# Antibody variants against a MerR family regulator

The target, a MerR family transcriptional regulator from Capnocytophaga (possibly one domain of it): MEERISKEEIIRLYNIEVSFFNDLVSSGLIQTEVINNTTYLHYDQLSAFERFTNWHYDLEVNMAGLEIIHHLLEQIEALKR

The starting antibody Fv: VH: QVQLQESGPGLVKPSETLSLTCTVSGFSIGGELWHWVRQAPGKGLEWLGVILNDIVAHYNTPFTSRLTISVDTSKNQFSLKLSSVTAADTAVYYCARTFNGALSHWGQGTLVTVSS VL: EIVLTQSPDFQSVTPKEKVTITCRASQSVDTRLHWYQQKPDQSPKLLIKHATTLESGIPSRFSGSGSGTDFTLTINSLEAEDAATYYCQQKYGSPFTFGQGTKLEIK

Computed backbone of the complex, before any changes:
Amino acid sequence: MEERISKEEIIRLYNIEVSFFNDLVSSGLIQTEVINNTTYLHYDQLSAFERFTNWHYDLEVNMAGLEIIHHLLEQIEALKR
Amino acid sequence: QVQLQESGPGLVKPSETLSLTCTVSGFSIGGELWHWVRQAPGKGLEWLGVILNDIVAHYNTPFTSRLTISVDTSKNQFSLKLSSVTAADTAVYYCARTFNGALSHWGQGTLVTVSS
Amino acid sequence: EIVLTQSPDFQSVTPKEKVTITCRASQSVDTRLHWYQQKPDQSPKLLIKHATTLESGIPSRFSGSGSGTDFTLTINSLEAEDAATYYCQQKYGSPFTFGQGTKLEIK
């Protein structure tokens, strides 16, 4: 069984709003799995989830802003070669 | 594992610019949130600002005209510049990192004295 | 700006006693309130995040409670090493302010 963490545990551990988690999934910024009607985040998504969460709560960035920041940071990384 | 270390001149003349660097080791600086916090001798902690890469920064209100935080991802460093300093800016300066909502990682702190 | 007011400013305590420190916010910060310990000549150290969650490696004698505007840090059997200054911090809204601090000394 691959390592993963449930949506409920994520919300509890990171003290986030359910609506924010749902928004991250619907925007495609994080990917989840549904197993037996339970939503899971795979551990390889956790680092990205943590960064989006920090950007949202520390910088007061909305979902559109998170998508833009993420895209631009990826472009900057690609150009640094 | 993750280590933060402040560096810079310990003495700055009034009206000049205070400049500090935080070197991050054991962890890549890009995509993370980096803070500066200071503490005047015998006083409490004062949050100065936060930055994401060299893109978005929020500064504490009294500092918006004097404070610049910047990031150099190639050196894995972020910096603070505080212009037009006075004796009131004498403090220990700390860099810190957000993890899971809180400031979980702190540098050792560096004292900066503003004096003629 | 959200102002955090701690109480007391200073307390001299005997080992093994229960110690309670309060932090009151000028407006609701939900549970986005964190507690730090600072020993003399050291950096602050995170004790409790999100009002109630004990940081890894912190002794279980420390606990936090509260939400909204009224928060409490409790030390349930003070040890000599707990002599320090304690700060609350809100990260509900920028600027992310600290309380003025509570200094605990061993008597």

The site spans helical residues from Glu50 to Leu59 and Ile69 to Lys80, plus a stretch from Leu13 to Glu17. Antibody residues carry H: (heavy) or L: (light), target residues have no prefix, and numbering is sequential along each chain. All structures and effects on binding are computed predictions, not measurements.

## 1. H:L33V

In which direction, if any, does H:L33V move binding?

Result: Predicted binding improves greatly, and this variant becomes the current lead. In CDR-H1, H:Leu33 lies against Asn54, Trp55, Asp58 and Leu59. Valine keeps Asn54 and Asp58, while H:Val50 gains Leu59 and H:His58 gains Glu60. The shorter side chain may let its neighbours settle closer, outweighing lost contacts with Leu73 and Lys80.

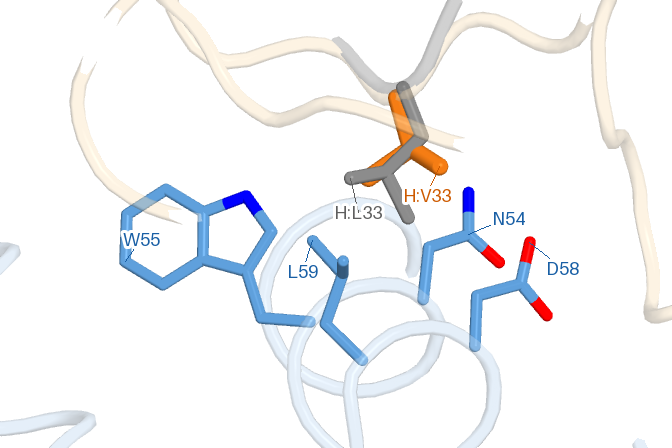
H:L33V, with the old side chain gray, the new one orange, and target Asn54, Trp55, Asp58 and Leu59 blue. The close-ups each come from a single predicted structure, whose polar contacts are dashed; the text goes by what most predictions agree on, which may be fewer bonds.

## 2. H:G101R

Would H:G101R be preferred over the current lead?

Result: Yes, it is predicted to bind better and is carried forward. H:Gly101 in CDR-H3 has no steady contact. Arginine hydrogen-bonds to the backbone of Tyr14 and Asn15 and rests against Tyr14 and Tyr57, a site that seems to suit its length and hydrogen-bond donors. Nearby, L:Arg32 trades Asn15 and Tyr57 for a salt bridge with Glu17.

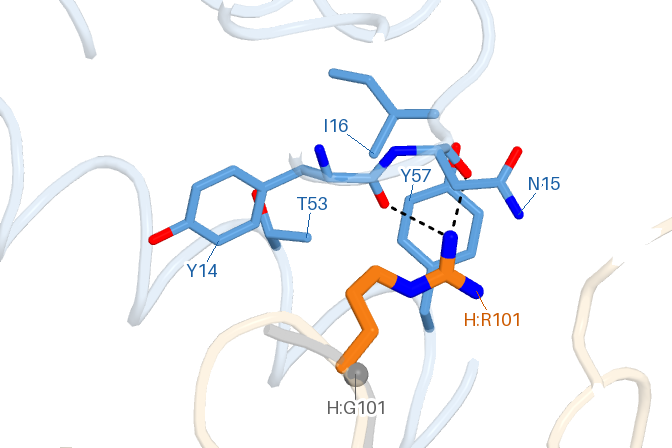
H:G101R beside target Tyr14, Asn15 and Tyr57.

## 3. H:L52V

Does H:L52V give the target a stronger partner than the current lead?

Result: No, a much weaker one is predicted. H:Leu52 in CDR-H2 meets the hydrophobic Trp55, Leu59 and Ile69. Valine touches Asn54 and Leu59 in a shifted pose that loses the hydrogen bond from H:His35 to Asp58. It is probably too short to fill the patch.

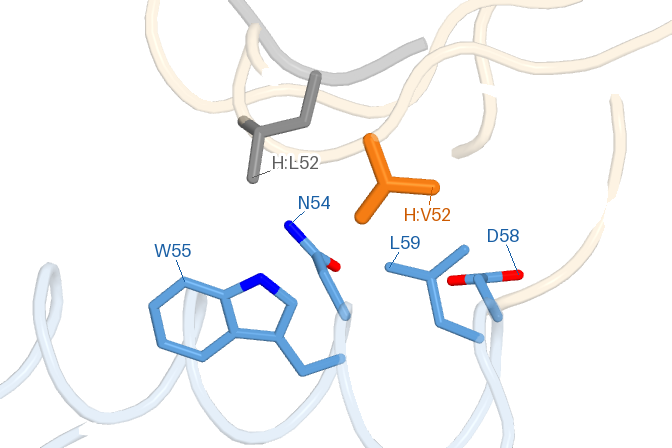
H:L52V near target Asn54, Trp55, Asp58 and Leu59, with the old binder laid onto the new pose.

## 4. H:T98K and L:T31N

How does binding respond to H:T98K together with L:T31N?

Result: Predicted binding deteriorates sharply. In the current lead, H:Thr98 in CDR-H3 touches Asn54 and hydrogen-bonds to Asp58, while L:Thr31 in CDR-L1 hydrogen-bonds to Asn15. The variant cannot be placed reliably on the target. Lysine may be too long despite a charge that complements Asp58, but neither mutation is tested alone.

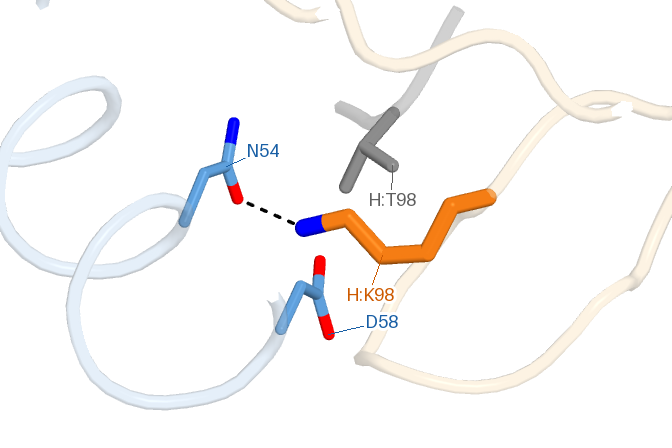
H:T98K with target Asn54 and Asp58.

## 5. H:H35F and H:F99L

Is a variant carrying H:H35F and H:F99L preferable to the current lead?

Result: No, the current lead is expected to bind better. Phenylalanine in CDR-H1 touches Asp58 but cannot supply the hydrogen bond of H:His35, and H:Thr98 loses its bond to Asp58 too. In CDR-H3, leucine only grazes Glu50, where H:Phe99 packs. Depriving the carboxylate of partners is plausibly costly, though either mutation could be responsible.

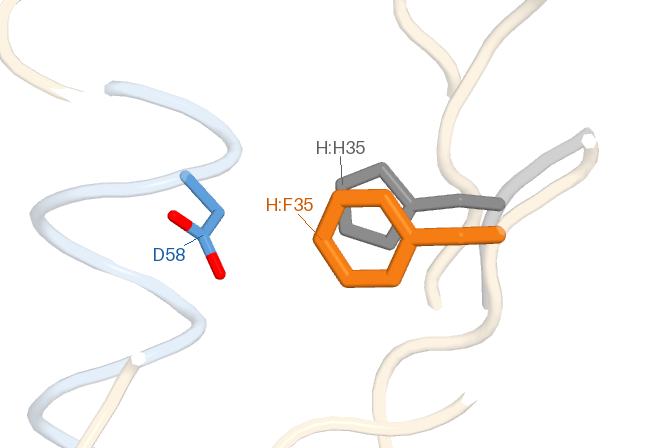
H:H35F next to target Asp58.

## 6. H:R101P and L:R32S

Do H:R101P and L:R32S together make a stronger partner?

Result: No, the modelled partner is far weaker. Proline, which has no hydrogen-bond donor, loses the hold of H:Arg101 on Tyr14, Asn15 and Tyr57. Serine in CDR-L1 gives up the Glu17 salt bridge and scarcely reaches Asn15. This variant alone cannot separate the two losses.

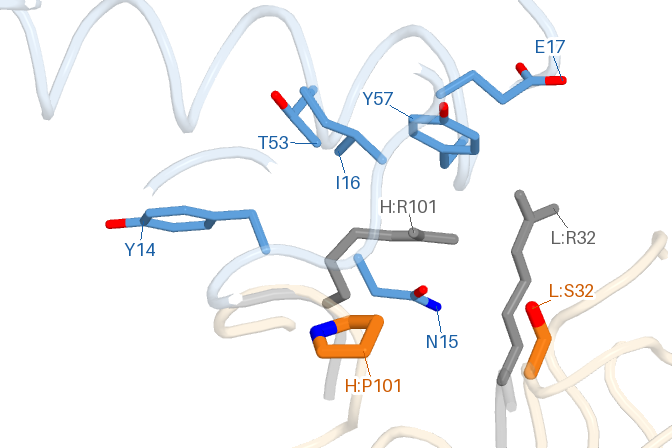
H:R101P and L:R32S with target Tyr14, Asn15, Glu17 and Tyr57.

## 7. H:R101T

Which way, if any, does binding move with H:R101T?

Result: Computed binding falls steeply. Threonine merely brushes Thr53, Asn54, Tyr57 and Asp58, and the bonds to the Tyr14 and Asn15 backbone disappear. Although polar, it apparently lacks arginine's reach. A new salt bridge between H:Glu32 and Arg51 does not compensate.

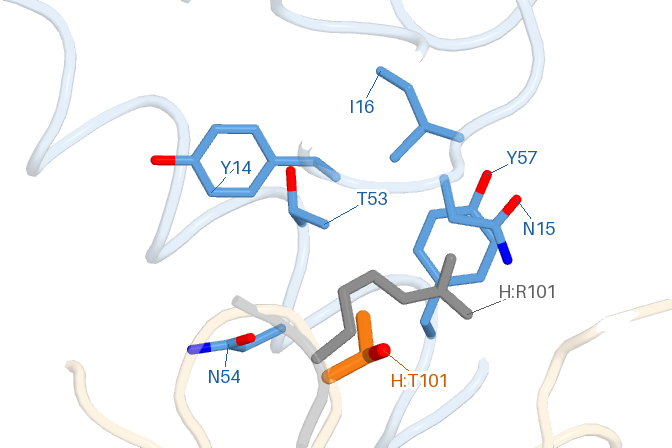
H:R101T among target Tyr14, Asn15, Thr53, Asn54 and Tyr57.

## 8. H:N100D

Would H:N100D be favored for engaging the target?

Result: No, the current lead is predicted to bind far better. H:Asn100 in CDR-H3 leans on Tyr14 and makes a backbone hydrogen bond to Glu50. Aspartate keeps that bond but loses Tyr14. Since the two are similar in shape, placing a negative charge near Glu50 may be part of the cost.

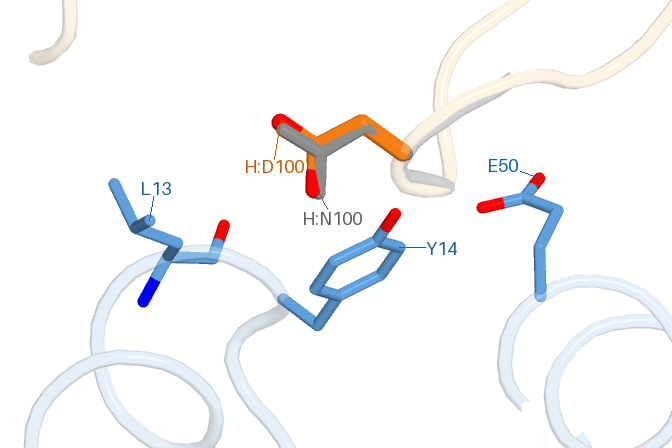
H:N100D beside target Leu13, Tyr14 and Glu50.

## 9. H:V50Y

Does the target gain a stronger partner with H:V50Y?

Result: No, a far weaker one is expected. H:Val50 in CDR-H2 makes a hydrophobic contact with Leu59. With tyrosine, no dependable binding arrangement emerges, so there are no new contacts to interpret. The large ring probably does not fit.

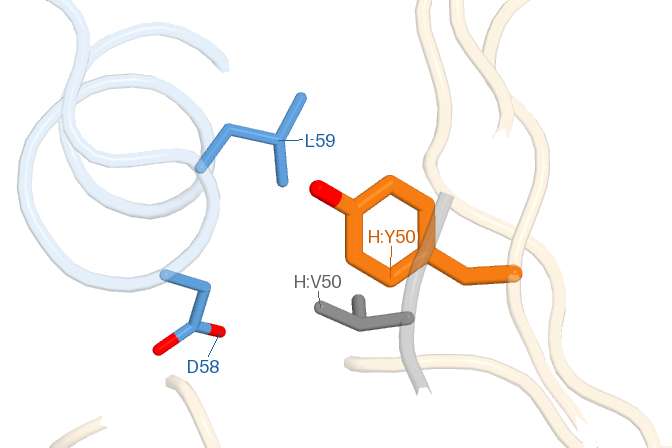
H:V50Y near target Asp58 and Leu59.

## 10. H:L52Q

What does H:L52Q do to binding?

Result: Predicted binding deteriorates greatly. Leucine sits against Trp55, Leu59 and Ile69, whereas glutamine leaves the antibody's placement uncertain. Glutamine has the length that valine lacks, but its amide is polar. Together, the two variants suggest that this position needs both reach and hydrophobicity.

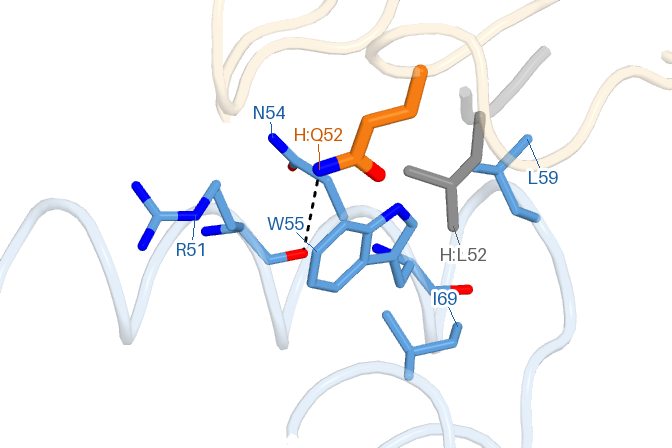
H:L52Q with target Trp55, Leu59 and Ile69.

## 11. H:G30N and L:G93S

Would H:G30N with L:G93S be preferred over the current lead?

Result: Yes, the pair is predicted to bind better, and both are carried forward. Neither glycine contacts the target steadily. Asparagine in CDR-H1 adds a hydrogen bond to Glu77, serine in CDR-L3 finds no lasting partner, and H:Leu52 loses Leu59. The new bond is a plausible explanation, but neither mutation is isolated.

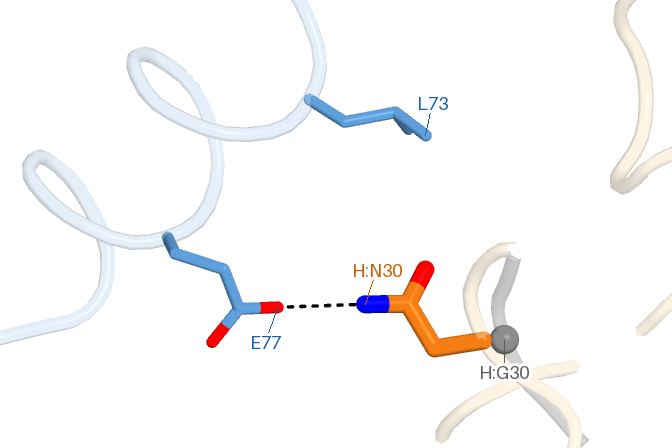
H:G30N beside target Leu73 and Glu77.

## 12. L:R32S

Does L:R32S alone give the target a stronger partner?

Result: No, a roughly equivalent one is predicted, and the current lead keeps arginine. Serine loses the Glu17 salt bridge and only skims Asn15, while H:Arg101 picks up Thr53. The bridge thus seems dispensable, which points to H:R101P as the main cost in variant 6.

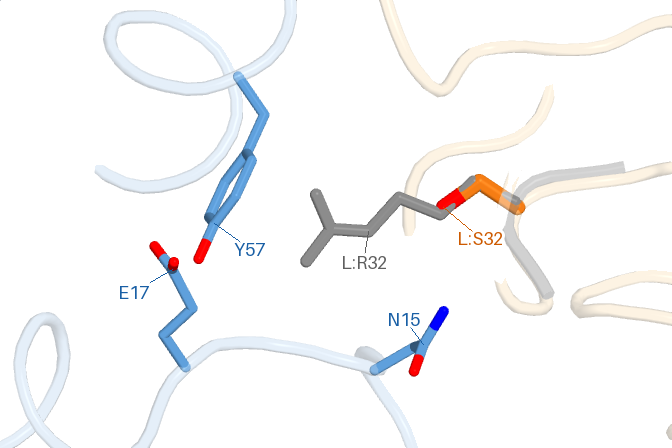
L:R32S with target Asn15, Glu17 and Tyr57.

## 13. H:T98H

In which direction, if any, does H:T98H shift binding?

Result: Modelled binding drops sharply. Histidine still hydrogen-bonds to Asp58 and also presses against it, but gives up threonine's contact with Asn54. Its neighbours H:Phe99 and H:Asn100 both lose Glu50, suggesting that the larger side chain displaces CDR-H3.

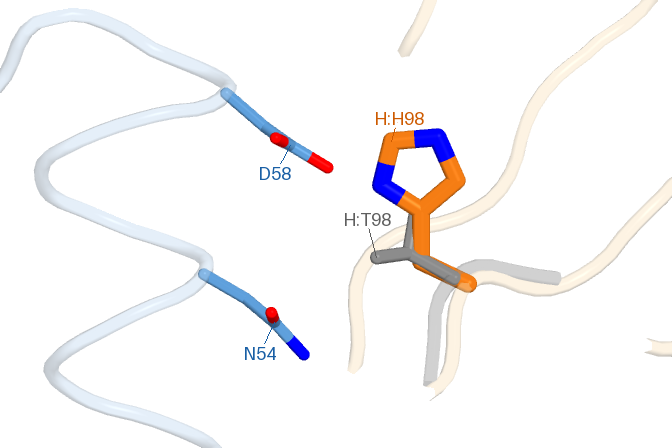
H:T98H next to target Asn54 and Asp58.

## 14. H:V33Y

Is H:V33Y preferable to the current lead?

Result: No, the current lead binds far better in the prediction. H:Val33 now nestles against Asn54, Asp58 and Leu59, while the tyrosine variant yields no trustworthy complex. As valine also outranks leucine here, limited space is the likely reason.

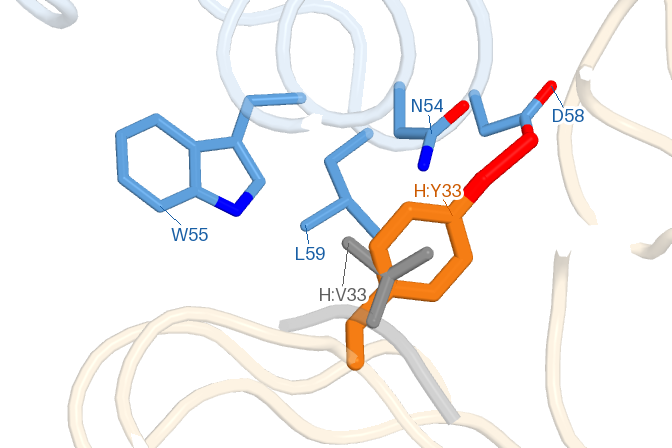
H:V33Y among target Asn54, Trp55, Asp58 and Leu59.

## 15. H:I55T

Does H:I55T make the antibody a stronger partner?

Result: No, it is predicted to be much weaker. H:Ile55 in CDR-H2 covers Ile69 and Leu73, whereas threonine holds no steady contact. Both are branched, but threonine is smaller and polar, probably a poor match for this hydrophobic surface. Contacts gained elsewhere with Leu59 and Thr53 do not offset the loss.

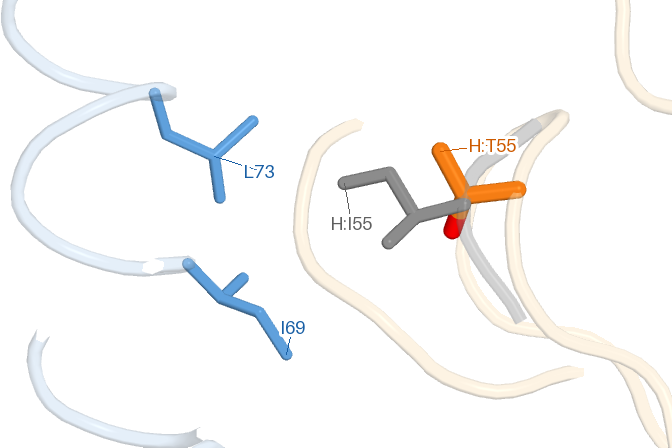
H:I55T beside target Ile69 and Leu73.

## The final design

The best design combines H:L33V, H:G101R, H:G30N and L:G93S and is predicted to bind far better than the start.

Its sequence: VH: QVQLQESGPGLVKPSETLSLTCTVSGFSINGEVWHWVRQAPGKGLEWLGVILNDIVAHYNTPFTSRLTISVDTSKNQFSLKLSSVTAADTAVYYCARTFNRALSHWGQGTLVTVSS VL: EIVLTQSPDFQSVTPKEKVTITCRASQSVDTRLHWYQQKPDQSPKLLIKHATTLESGIPSRFSGSGSGTDFTLTINSLEAEDAATYYCQQKYSSPFTFGQGTKLEIK

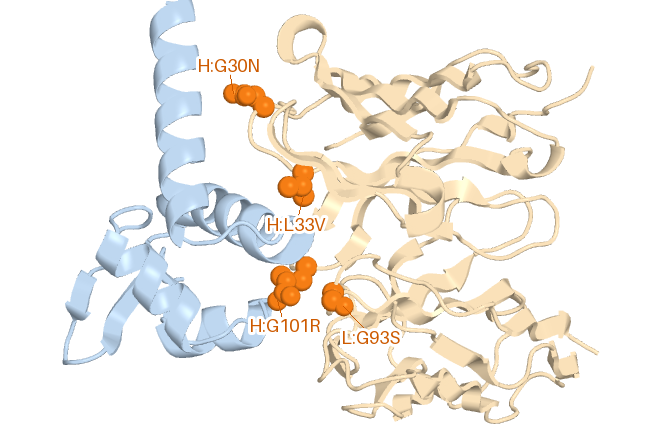
The final complex, with the target pale blue, the binder pale orange and side chains that differ from the start as orange spheres.

## What this target wants

The predictions favor compact side chains facing Asn54, Asp58 and Leu59: valine at H:33 and H:50, and threonine at H:98. Asp58 takes hydrogen bonds from H:His35 and H:Thr98 and a salt bridge from the untested L:Lys91. The patch of Trp55, Ile69 and Leu73 favors the larger aliphatic residues H:Leu52 and H:Ile55.

Around Tyr14, Asn15 and Tyr57, the predictions favor the long hydrogen-bond donor H:Arg101, with neutral H:Asn100 beside it. H:Asn30 may help by reaching Glu77, although it is tested only with L:Ser93. The salt bridge from L:Arg32 appears optional.

The predictions argue against bulky rings at H:33, H:50 and H:98, smaller or polar replacements at H:52 and H:55, a negative charge at H:100, and short side chains at H:101.